Antibody Fv variants against a bacterial CYTH domain-containing protein

The surface this antibody covered on the target, a bacterial CYTH domain-containing protein, ran from a helix across several strands and their adjoining loops. Aromatic side chains lay among acidic residues and lysines there. Nothing here was measured: all structures and effects on binding are predictions.

Target sequence: MTLKVNFECSKREKVVKNLELKVPLNDYEGCINELEKMSARFECELDQTDTYFRVSSGRLKLRQMADCSELIGYHRANDQSSRLSNYQIMPVSNPSILKQILKETLGVRGLVVKKRYLWLLDNTRIHLDFVKDLGQFIELETVMQHHSIQTATNEHNQIKRRLKICSITPVGESYIDLLIDGFSR

Starting Fv: VH: QVQLQQSGPEVVKPGASVKMSCKASGYTFTFYTMHWVRQKPGQGLDWIGYINPSNGDTDYDEKFKGKATLTSDTSTSTAYMELSSLRSEDTAVYYCARNPLPSITVRVMGYWGQGTLVTVSS VL: DIVMTQSPDSLAVSLGERVTMNCKSSQSLISSSDEFDDLAWYQQKPGQSPKLLIYWAYFRASGVPDRFSGSGSGTDFTLTISSVQAEDVAVYYCQQSLSGATFGGGTKLEIK

Modelled complex:
């Protein structure tokens, strides 16, 4: 398997429905060891800068990466359990102009800068995140687009158990919420 | 558990070459770069270079170009370093070390072998 | 070439004391691609291989006790041991990873 450093945005699904969970991660190397035991595939390293805009409903962000950018809109409950999220993703060819337009009309809530290590297993994306000024997290996103909610839930829960993260208190807040309000309040 | 088992000590004469090994276990060998580091007696650490086992790509510190040659064998999960034209100042412990992250741009050494002592004496 | 300078060269402290040691680079270690500081810290105990403690200036490696912390950005970095234990006797190295890899000269920690 060859390490990949580039990722093409144009090949992503434009509408994504996920069952997702975020937990703080204290043992990054231990988590990788479990992923390898599960035969998860390492996909890529992503450097992401997310600019969050002020909106009255849901969340709106412009995600900039090395070779692509996306405008992402979604709604998600700040629940401390696994939850459904609906994403709408629009590839952006000129992120600088779009960012300026949205900054001037909506305002910027803040920035999230992170390194993400993407592992894949079945229909689940497993994100190992290093978030600048915040810490380390694991995020599970089980894709539901072509699968029943029961199938997605069973997979999601099996992966949670195998990663030994069922007993860790999930984080309901987005990274931007944690950065603005403080994670350890 | 990640383990890096290095080959035994070598005693060689000036002008000789030596090839040492680093056998990896407990992880997927091709996911991580393997680095090599020199430590002369009583001194600090010098990065030699790395190899990406997935495609064989290498990078070397300038002072080791032409001196060190890094290779790997994915079928045995083993990395190799050959040092050529050895002199007495090349007497050192040589470590292999695996990147803790599956990255070619992050040059951090997360897991270390026990070291191979190379002694160059006439 | 990036030069890494550590200070002090050595120090001796009592058990339980707070210890700081410094690392300075000849140029900023902030990566233009991701804005992280490409600075790592290692511990090498007598007769042992080095052990990674911290990378990206303040992210603790797995299994490293909470008493170890890193701070700083750009050119000036600090490793702190909040309450020194007997097993912390070692030489501590910083290392830049922005361009190749370069280690500092080390700081030797001893217990009085």
């Amino acid at each position: 398997m060859t390490l990949k450093v580039n990722f093409e945005c144009s090949k992503r699904e434009k509408v994504v429905k996920n069952l997702e969970l975020k937990v703080p991660l204290n043992d990054y190397e231990g988590c990788i060891n479990e992923l390898e035991k599960m035969s998860a595939r390492f996909e890529c390293e992503l450097d992401q800068t997310d600019t969050y805009f002020r909106v009255s409903s849901g969340r709106l962000k412009l995600r900039q990466m090395a070779d692509c950018s996306e405008l992402i809109g979604y709604h998600r409950a700040n629940d401390q359990s696994s939850r459904l999220s609906n994403y709408q993703i629009m590839p952006v060819s000129n992120p600088s102009i779009l960012k300026q337009i949205l900054k001037e009309t909506l305002g910027v809530r803040g920035l999230v800068v992170k390194k993400r290590y993407l592992w894949l297993l079945d229909n689940t994306r497993i994100h190992l995140d290093f978030v600048k000024d915040l810490g380390q997290f694991i995020e599970l996103e089980t894709v539901m687009q072509h699968h029943s909610i029961q199938t997605a839930t069973n997979e999601h829960n099996q992966i949670k158990r195998r990663l030994k993260i069922c007993s860790i208190t999930p984080v309901g807040e987005s990274y931007i919420d944690l950065l603005i309000d403080g994670f350890s309040r | 558990q990640v383990q890096l088992q290095q080959s035994g000590p070598e005693v060689v004469k000036p002008g000789a070459s030596v090839k040492m090994s680093c056998k990896a276990s407990g992880y997927t060998f091709t996911f991580y770069t393997m680095h090599w580091v020199r430590q002369k007696p009583g001194q600090g650490l010098d990065w030699i270079g790395y190899i990406n086992p997935s495609n064989g790509d290498t990078d070397y510190d300038e002072k080791f170009k032409g001196k060190a040659t890094l290779t790997s064998d994915t079928s045995t999960s083993t990395a190799y370093m050959e040092l050529s034209s050895l002199r007495s100042e090349d007497t050192a412990v040589y470590y292999c070390a695996r990147n803790p992250l599956p990255s070619i741009t992050v040059r951090v050494m997360g897991y270390w072998g026990q070291g191979t002592l190379v002694t160059v004496s006439s | 070439d990036i030069v890494m300078t550590q200070s002090p060269d050595s120090l001796a402290v009592s058990l339980g004391e707070r210890v700081t040691m410094n690392c300075k680079s000849s140029q900023s270690l902030i990566s233009s691609s991701d804005e992280f500081d490409d600075l790592a810290w290692y511990q090498q105990k007598p007769g042992q291989s080095p052990k990674l403690l911290i990378y990206w200036a303040y992210f603790r490696a797995s299994g490293v006790p909470d008493r170890f912390s890193g701070s700083g950005s750009g050119t000036d970095f600090t490793l702190t041991i909040s309450s020194v234990q007997a097993e912390d006797v070692a030489v501590y190295y910083c290392q830049q990873s922005l361009s190749g890899a370069t280690f500092g000269g080390g700081t030797k920690l001893e217990i009085k």

Numbering is sequential along each chain, not by an antibody scheme. Residues labelled heavy-chain or light-chain, and all substituted residues, belong to the binder. At the start, heavy-chain CDR-H1 and CDR-H3 lay against target Glu36, Phe42, Glu45, Tyr117 and Trp119, while light-chain CDR-L1 and CDR-L2 covered target Glu29, Asp47, Lys115, Phe130 and Lys132. Each variant was made from the best design so far and compared with it.

Light-chain S33D was expected to lower affinity for the target. Ser33, in CDR-L1, had grazed target Asp47, and the aspartate made no steady contact. Placing one carboxylate near another was the likely cost, and the substitution was dropped.

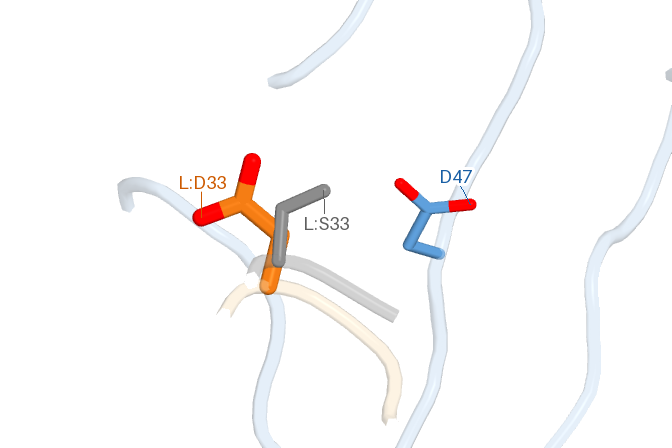
Light-chain S33D near target Asp47, with the old side chain in gray, the new one in orange and target residues in blue. Throughout, dashed lines are the polar contacts of just the one model drawn; the text counts only contacts that most of the models share.

Heavy-chain Y27V, in CDR-H1, left predicted binding about as it was. Tyrosine and valine both only brushed target Glu36, so the ring seemed to contribute little. Elsewhere, the backbone of light-chain Arg60 gained a hydrogen bond to target Gln136. The starting design stayed in place.

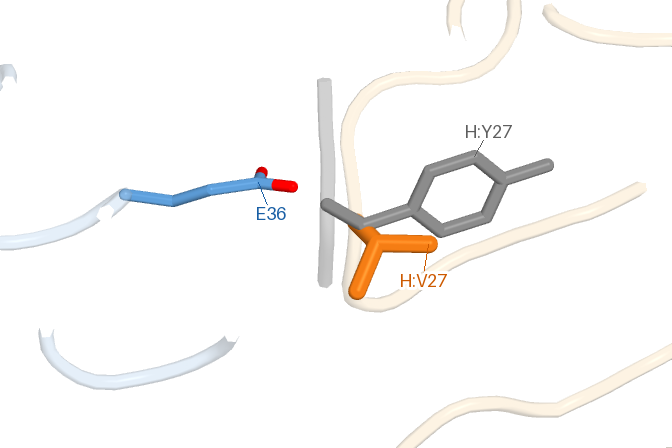
Heavy-chain Y27V beside target Glu36.

The variant with heavy-chain N52V + I104K and light-chain E35L gave a predicted gain in affinity. In CDR-L1, Glu35 had rested against target Lys132; leucine kept that contact and added target Val113, a suitable nonpolar partner. Position 52 in CDR-H2 had no steady contact before or after, and Lys104 in CDR-H3 gave up the isoleucine's contact with target Leu3. Heavy-chain Tyr32 also lost its hydrogen bond to target Glu36. The leucine offered the most visible explanation, but no substitution was tested alone. All three were carried forward in the new best design so far.

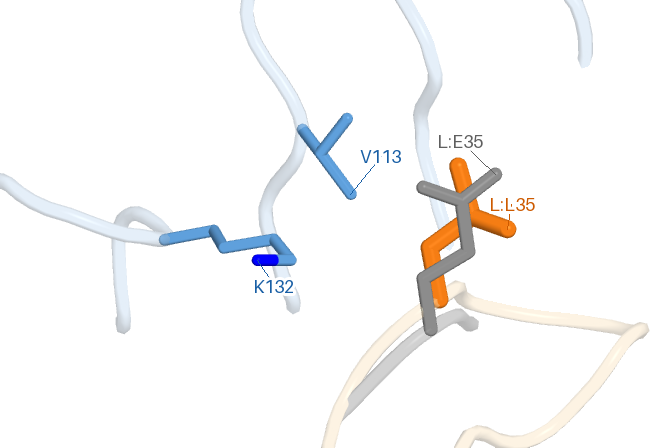
Light-chain E35L with target Val113 and Lys132.

The heavy-chain S103L and light-chain L35Y + R60S mutant was modelled to bind less avidly than the best design so far. Leucine at 103, in CDR-H3, could not replace the serine's hydrogen bond to target Glu45 and found no steady partner. Tyr35 kept target Val113 but lost Lys132, while position 60 in CDR-L2 stayed in marginal contact with target Gln136. Either loss could have mattered, and the variant was set aside.

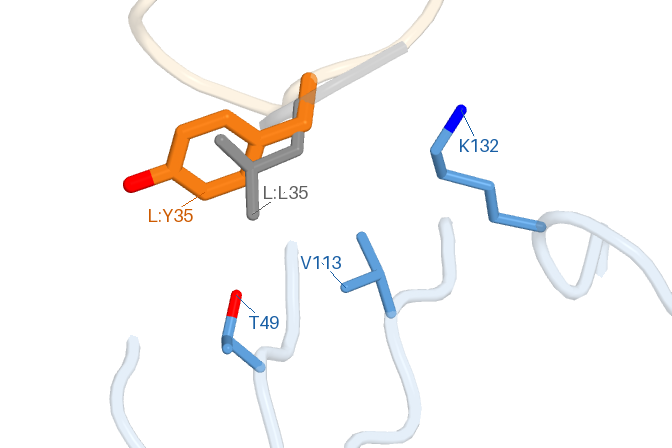
Light-chain L35Y among target Thr49, Val113 and Lys132.

Heavy-chain Y27W with light-chain R60Y + S62I was expected to reduce affinity. Trp27 still only skimmed target Glu36, and Tyr60 gained packing and a hydrogen bond with target Arg185. In CDR-L2, Ile62 traded the serine's hydrogen bond to the backbone of target Glu29 for packing against Asp27 and Glu29. A greasy side chain probably suited that acidic spot poorly, though its effect was not isolated. None was kept.

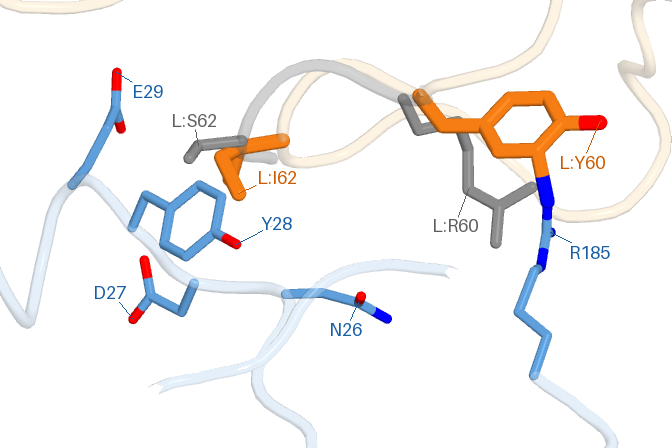
Light-chain S62I + R60Y with target Asp27, Glu29 and Arg185.

Heavy-chain T28N + T105H with light-chain S33R, spanning three loops, left computed binding roughly unchanged. Arg33 formed salt bridges with target Glu45 and Asp47 but also approached the like charges of target Lys4 and Lys115. Asn28 lost the threonine's hydrogen bonds to target Glu36, His105 made only glancing contacts, and light-chain Ser62 lost its bond to the target Glu29 backbone. Gains and losses may have cancelled, and the variant was not adopted.

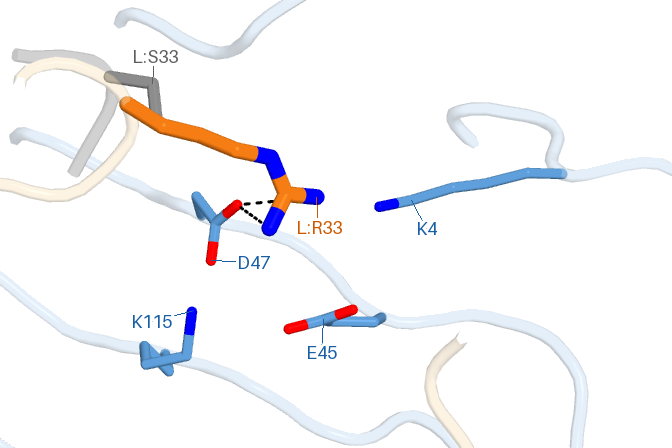
Light-chain S33R among target Lys4, Glu45, Asp47 and Lys115.

The variant with heavy-chain L101D and light-chain L35M + W56Y showed a large predicted loss of affinity. It could not be placed reliably on the target, so its contacts were unknown. Leu101 in CDR-H3 and Trp56 in CDR-L2 had both lain against target Tyr117 and Phe130. Putting a charge against those rings while shrinking the tryptophan was a plausible cause, although Met35 could not be cleared. The variant was discarded.

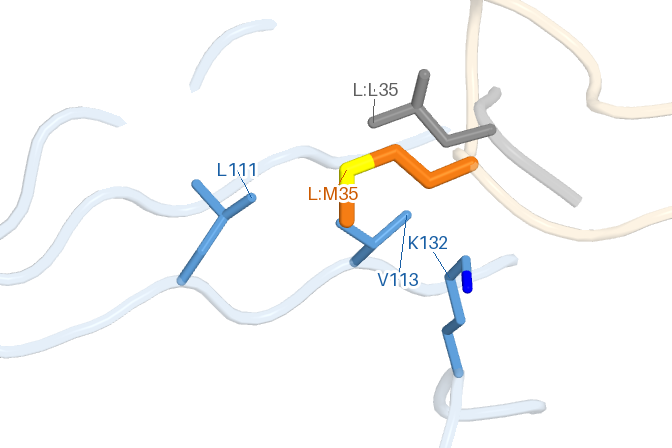
Light-chain L35M near target Leu111, Val113 and Lys132, with the variant laid onto the earlier design's pose.

The heavy-chain P102S mutant was predicted to bind far less avidly than the best design so far. Pro102, in CDR-H3, had nestled against target Phe42, Tyr117 and Trp119, whereas serine made only faint contacts. Heavy-chain Thr28 lost a hydrogen bond to target Glu36 and heavy-chain Phe31 lost target Phe42, although heavy-chain Leu101 gained target Tyr28. The proline probably supplied both a nonpolar face for the aromatic rings and a restraint on the loop. It was retained.

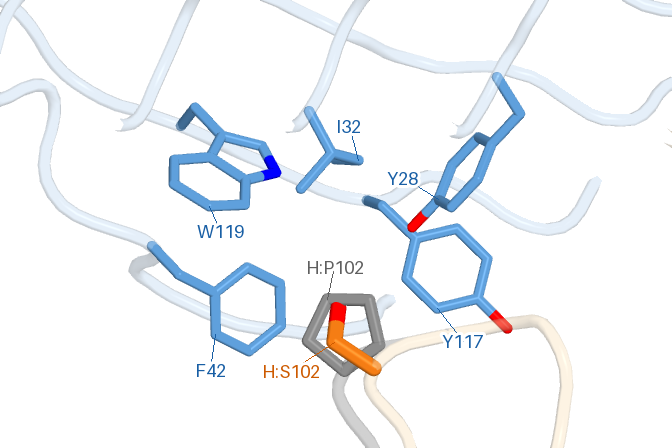
Heavy-chain P102S with target Tyr28, Phe42, Tyr117 and Trp119.

Heavy-chain V106K with light-chain F36L + F59L was expected to lower affinity sharply. Phe36 in CDR-L1 had spanned target Lys114, Lys115, Phe130 and Lys132, and leucine held only Lys115. Leu59 in CDR-L2 kept target Phe130 but lost Gly135 and Gln136, while Lys106 lost the valine's already slight contacts. Light-chain Tyr55, Tyr58 and Ser62 also lost contacts, with smaller gains elsewhere. Leucine apparently could not cover what the broad rings had covered, though the blame could not be divided. None was carried forward.

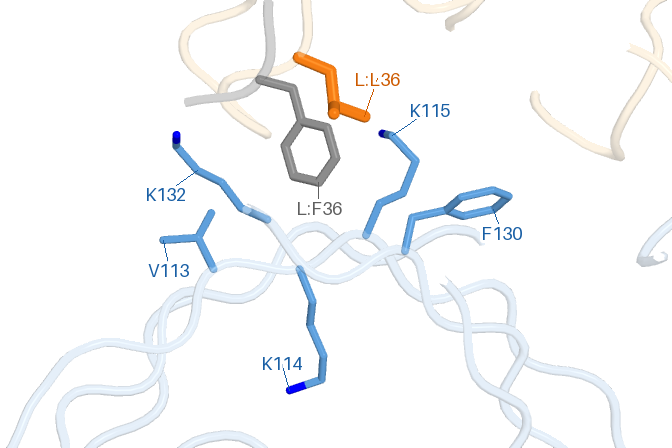
Light-chain F36L with target Lys114, Lys115, Phe130 and Lys132.

Heavy-chain L101Y + S103N + V106I, all in CDR-H3, greatly weakened predicted binding. No trustworthy arrangement of the complex emerged. Tyrosine may have crowded the space beside target Tyr117 and Phe130, or asparagine may have disturbed the bond to target Glu45, but there were no contacts to decide it. The earlier loop was kept.

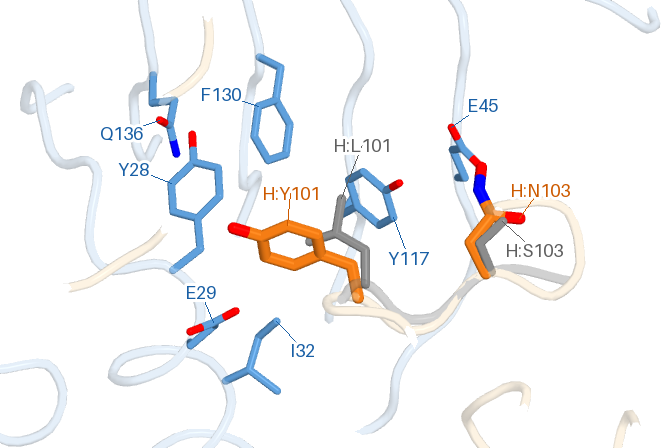
Heavy-chain L101Y + S103N near target Tyr28, Glu45, Tyr117 and Phe130.

The variant with heavy-chain S103R and light-chain F59L + S62G brought a large computed drop in affinity. Arg103 formed a salt bridge with target Glu45 and a hydrogen bond to Tyr117, but sat close to the positive Lys115. Leu59 exchanged target Gly135 for Tyr28, and Gly62 bonded to target Glu29 through its own backbone. Despite other new contacts with target Tyr28, light-chain Phe36 and Tyr55 came away from target Phe130, and light-chain Trp56 from Tyr117. That loosened aromatic packing probably outweighed the salt bridge, and the variant was dropped.

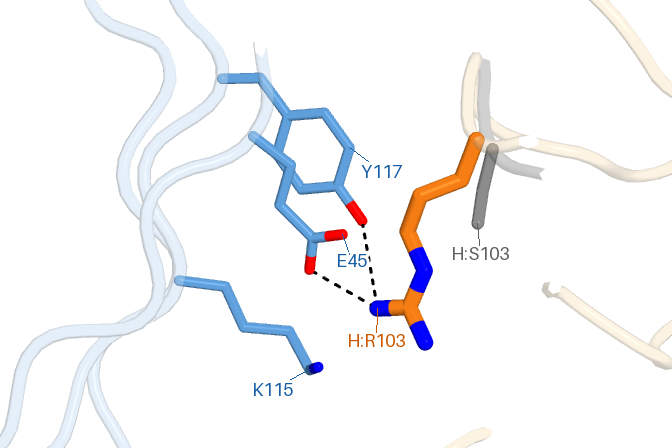
Heavy-chain S103R with target Glu45, Lys115 and Tyr117.

The heavy-chain Y27R mutant was modelled to bind about as well as the best design so far. Where tyrosine had grazed target Glu36, arginine made a salt bridge to Glu29, hydrogen bonds to Asn33 and the Glu29 backbone, and packing with Ile32 and Glu36. The contacts did not explain the lack of gain; perhaps ordering and desolvating the long side chain cost as much as it returned. Tyrosine stayed.

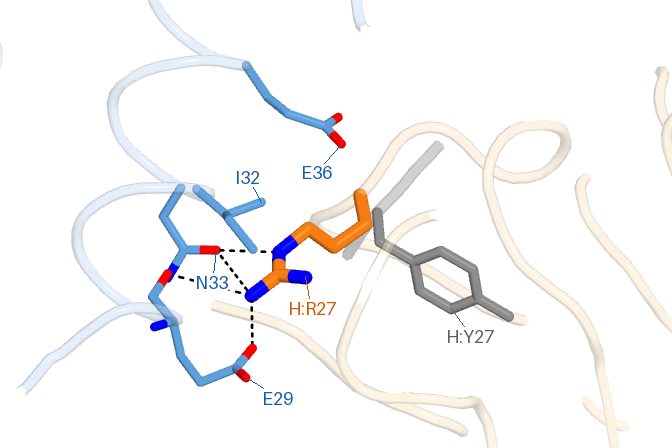
Heavy-chain Y27R along target Glu29, Ile32, Asn33 and Glu36.

Light-chain D34S was expected to raise affinity for the target. Asp34, in CDR-L1, had formed a salt bridge with target Lys115 while lying close to target Asp47. Serine lost the bridge but kept contact with Asp47 without a like charge, and heavy-chain Pro102 lost target Tyr117. Relief of the repulsion was apparently worth more than the bridge. This became the best design so far.

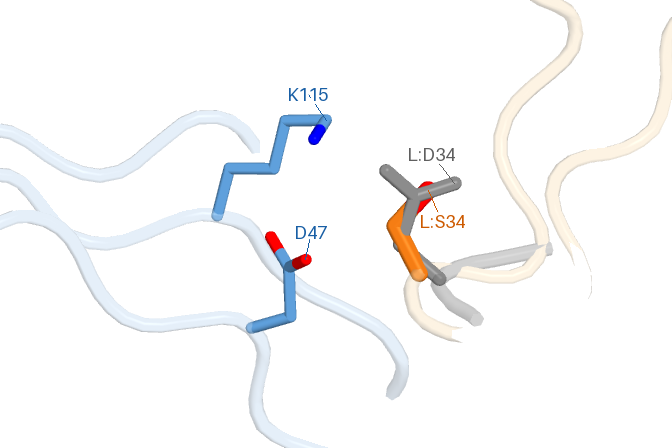
Light-chain D34S with target Asp47 and Lys115.

Heavy-chain P100L, in CDR-H3, weakened predicted binding. Proline had made no steady contact, whereas leucine reached target Glu29. Heavy-chain Pro102 swapped target Trp119 for Tyr117, heavy-chain Leu101 gained target Tyr28, and light-chain Ser33 bonded to target Asp47. These mostly added contacts did not explain the loss, which may have reflected a change in loop shape. Proline was kept.

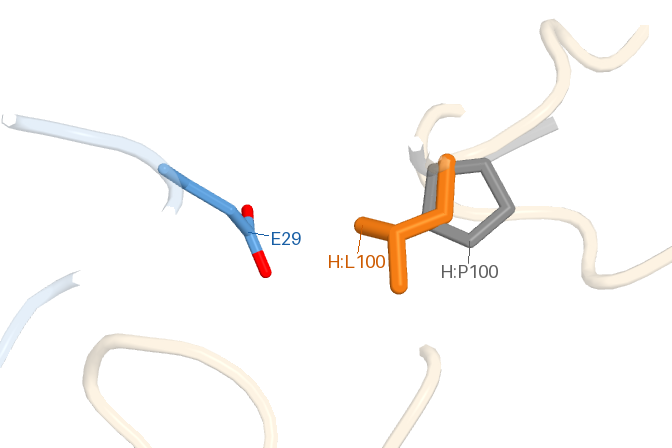
Heavy-chain P100L beside target Glu29.

The variant with heavy-chain F31Y + P100L and light-chain I30L came out near parity in predicted affinity. Tyr31 in CDR-H1 kept target Phe42 and Trp119, lost Glu36 and added a hydrogen bond to the Phe42 backbone. Leu100 had no steady contact this time, and Leu30 just reached target Lys132. Heavy-chain Pro102 again swapped target Trp119 for Tyr117, which light-chain Trp56 lost. The other substitutions may have offset P100L, but the variant was not adopted.

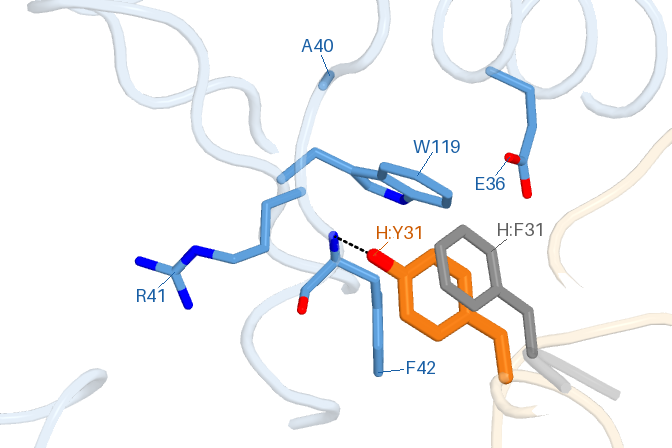
Heavy-chain F31Y with target Glu36, Phe42 and Trp119.

The heavy-chain L101V mutant was predicted to bind much as the best design so far did. Valine kept target Tyr117 and Phe130 and added Tyr28. Heavy-chain Pro102 regained target Tyr117, while heavy-chain Thr105 lost a hydrogen bond to target Glu45. A smaller aliphatic side chain seemed adequate among these rings, but leucine stayed.

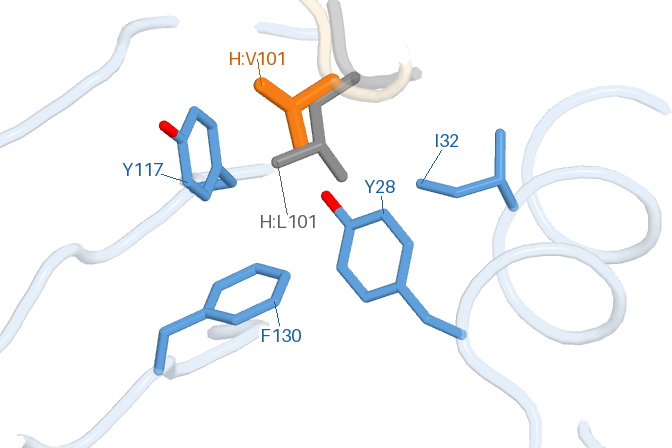
Heavy-chain L101V among target Tyr28, Tyr117 and Phe130.

Heavy-chain S103A with light-chain S34R + L35A was expected to lower affinity. Ala103 touched target Glu45 without a hydrogen bond, and Arg34 only brushed target Asp47, forming no salt bridge. Ala35 lost target Val113 and moved its backbone hydrogen bond from Lys132 to Asp47. Light-chain Phe36 lost target Val113 and Lys114, although light-chain Ser62 gained a bond to target Glu29. Poorer seating of CDR-L1 and the missing serine hydroxyl at 103 were both plausible causes, and none of the three was kept.

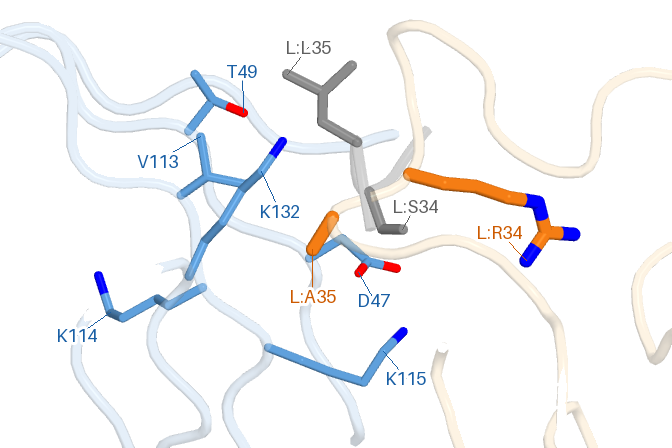
Light-chain L35A + S34R with target Asp47, Val113, Lys114 and Lys132.

The best design overall carried heavy-chain N52V + I104K and light-chain D34S + E35L. It was predicted to bind better than the start, with a confidently modelled interface.

Final Fv: VH: QVQLQQSGPEVVKPGASVKMSCKASGYTFTFYTMHWVRQKPGQGLDWIGYIVPSNGDTDYDEKFKGKATLTSDTSTSTAYMELSSLRSEDTAVYYCARNPLPSKTVRVMGYWGQGTLVTVSS VL: DIVMTQSPDSLAVSLGERVTMNCKSSQSLISSSSLFDDLAWYQQKPGQSPKLLIYWAYFRASGVPDRFSGSGSGTDFTLTISSVQAEDVAVYYCQQSLSGATFGGGTKLEIK

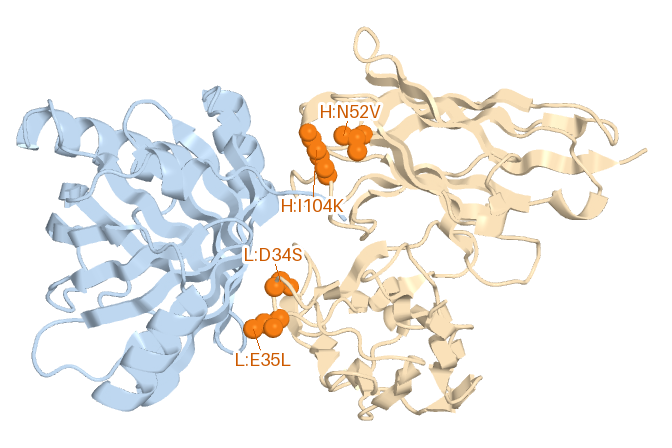
The whole final complex, with the target in pale blue, the binder in pale orange and side chains that differ from the start as orange spheres.

The predictions favored nonpolar coverage of the target's aromatic residues. Target Phe42 and Trp119 were best met by proline at heavy-chain 102 and an aromatic ring at heavy-chain 31. Around target Tyr117 and Phe130, they favored leucine or valine at heavy-chain 101 and the large rings of light-chain Phe36, Trp56 and Phe59, though those rings were changed only in combinations.

At the polar margins, the predictions favored small hydroxyl side chains: heavy-chain Ser103 by target Glu45, light-chain Ser62 by target Glu29 and light-chain Ser34 by target Asp47. Only the last was tested alone. Leucine at light-chain 35 appeared to suit target Val113, and heavy-chain 27 tolerated very different residues. The predictions argued against aspartate at light-chain 33 or 34 and against replacing either CDR-H3 proline on its own. They gave little reason to add arginines for salt bridges, particularly near target Glu45 and Asp47, where Lys115 lay close by.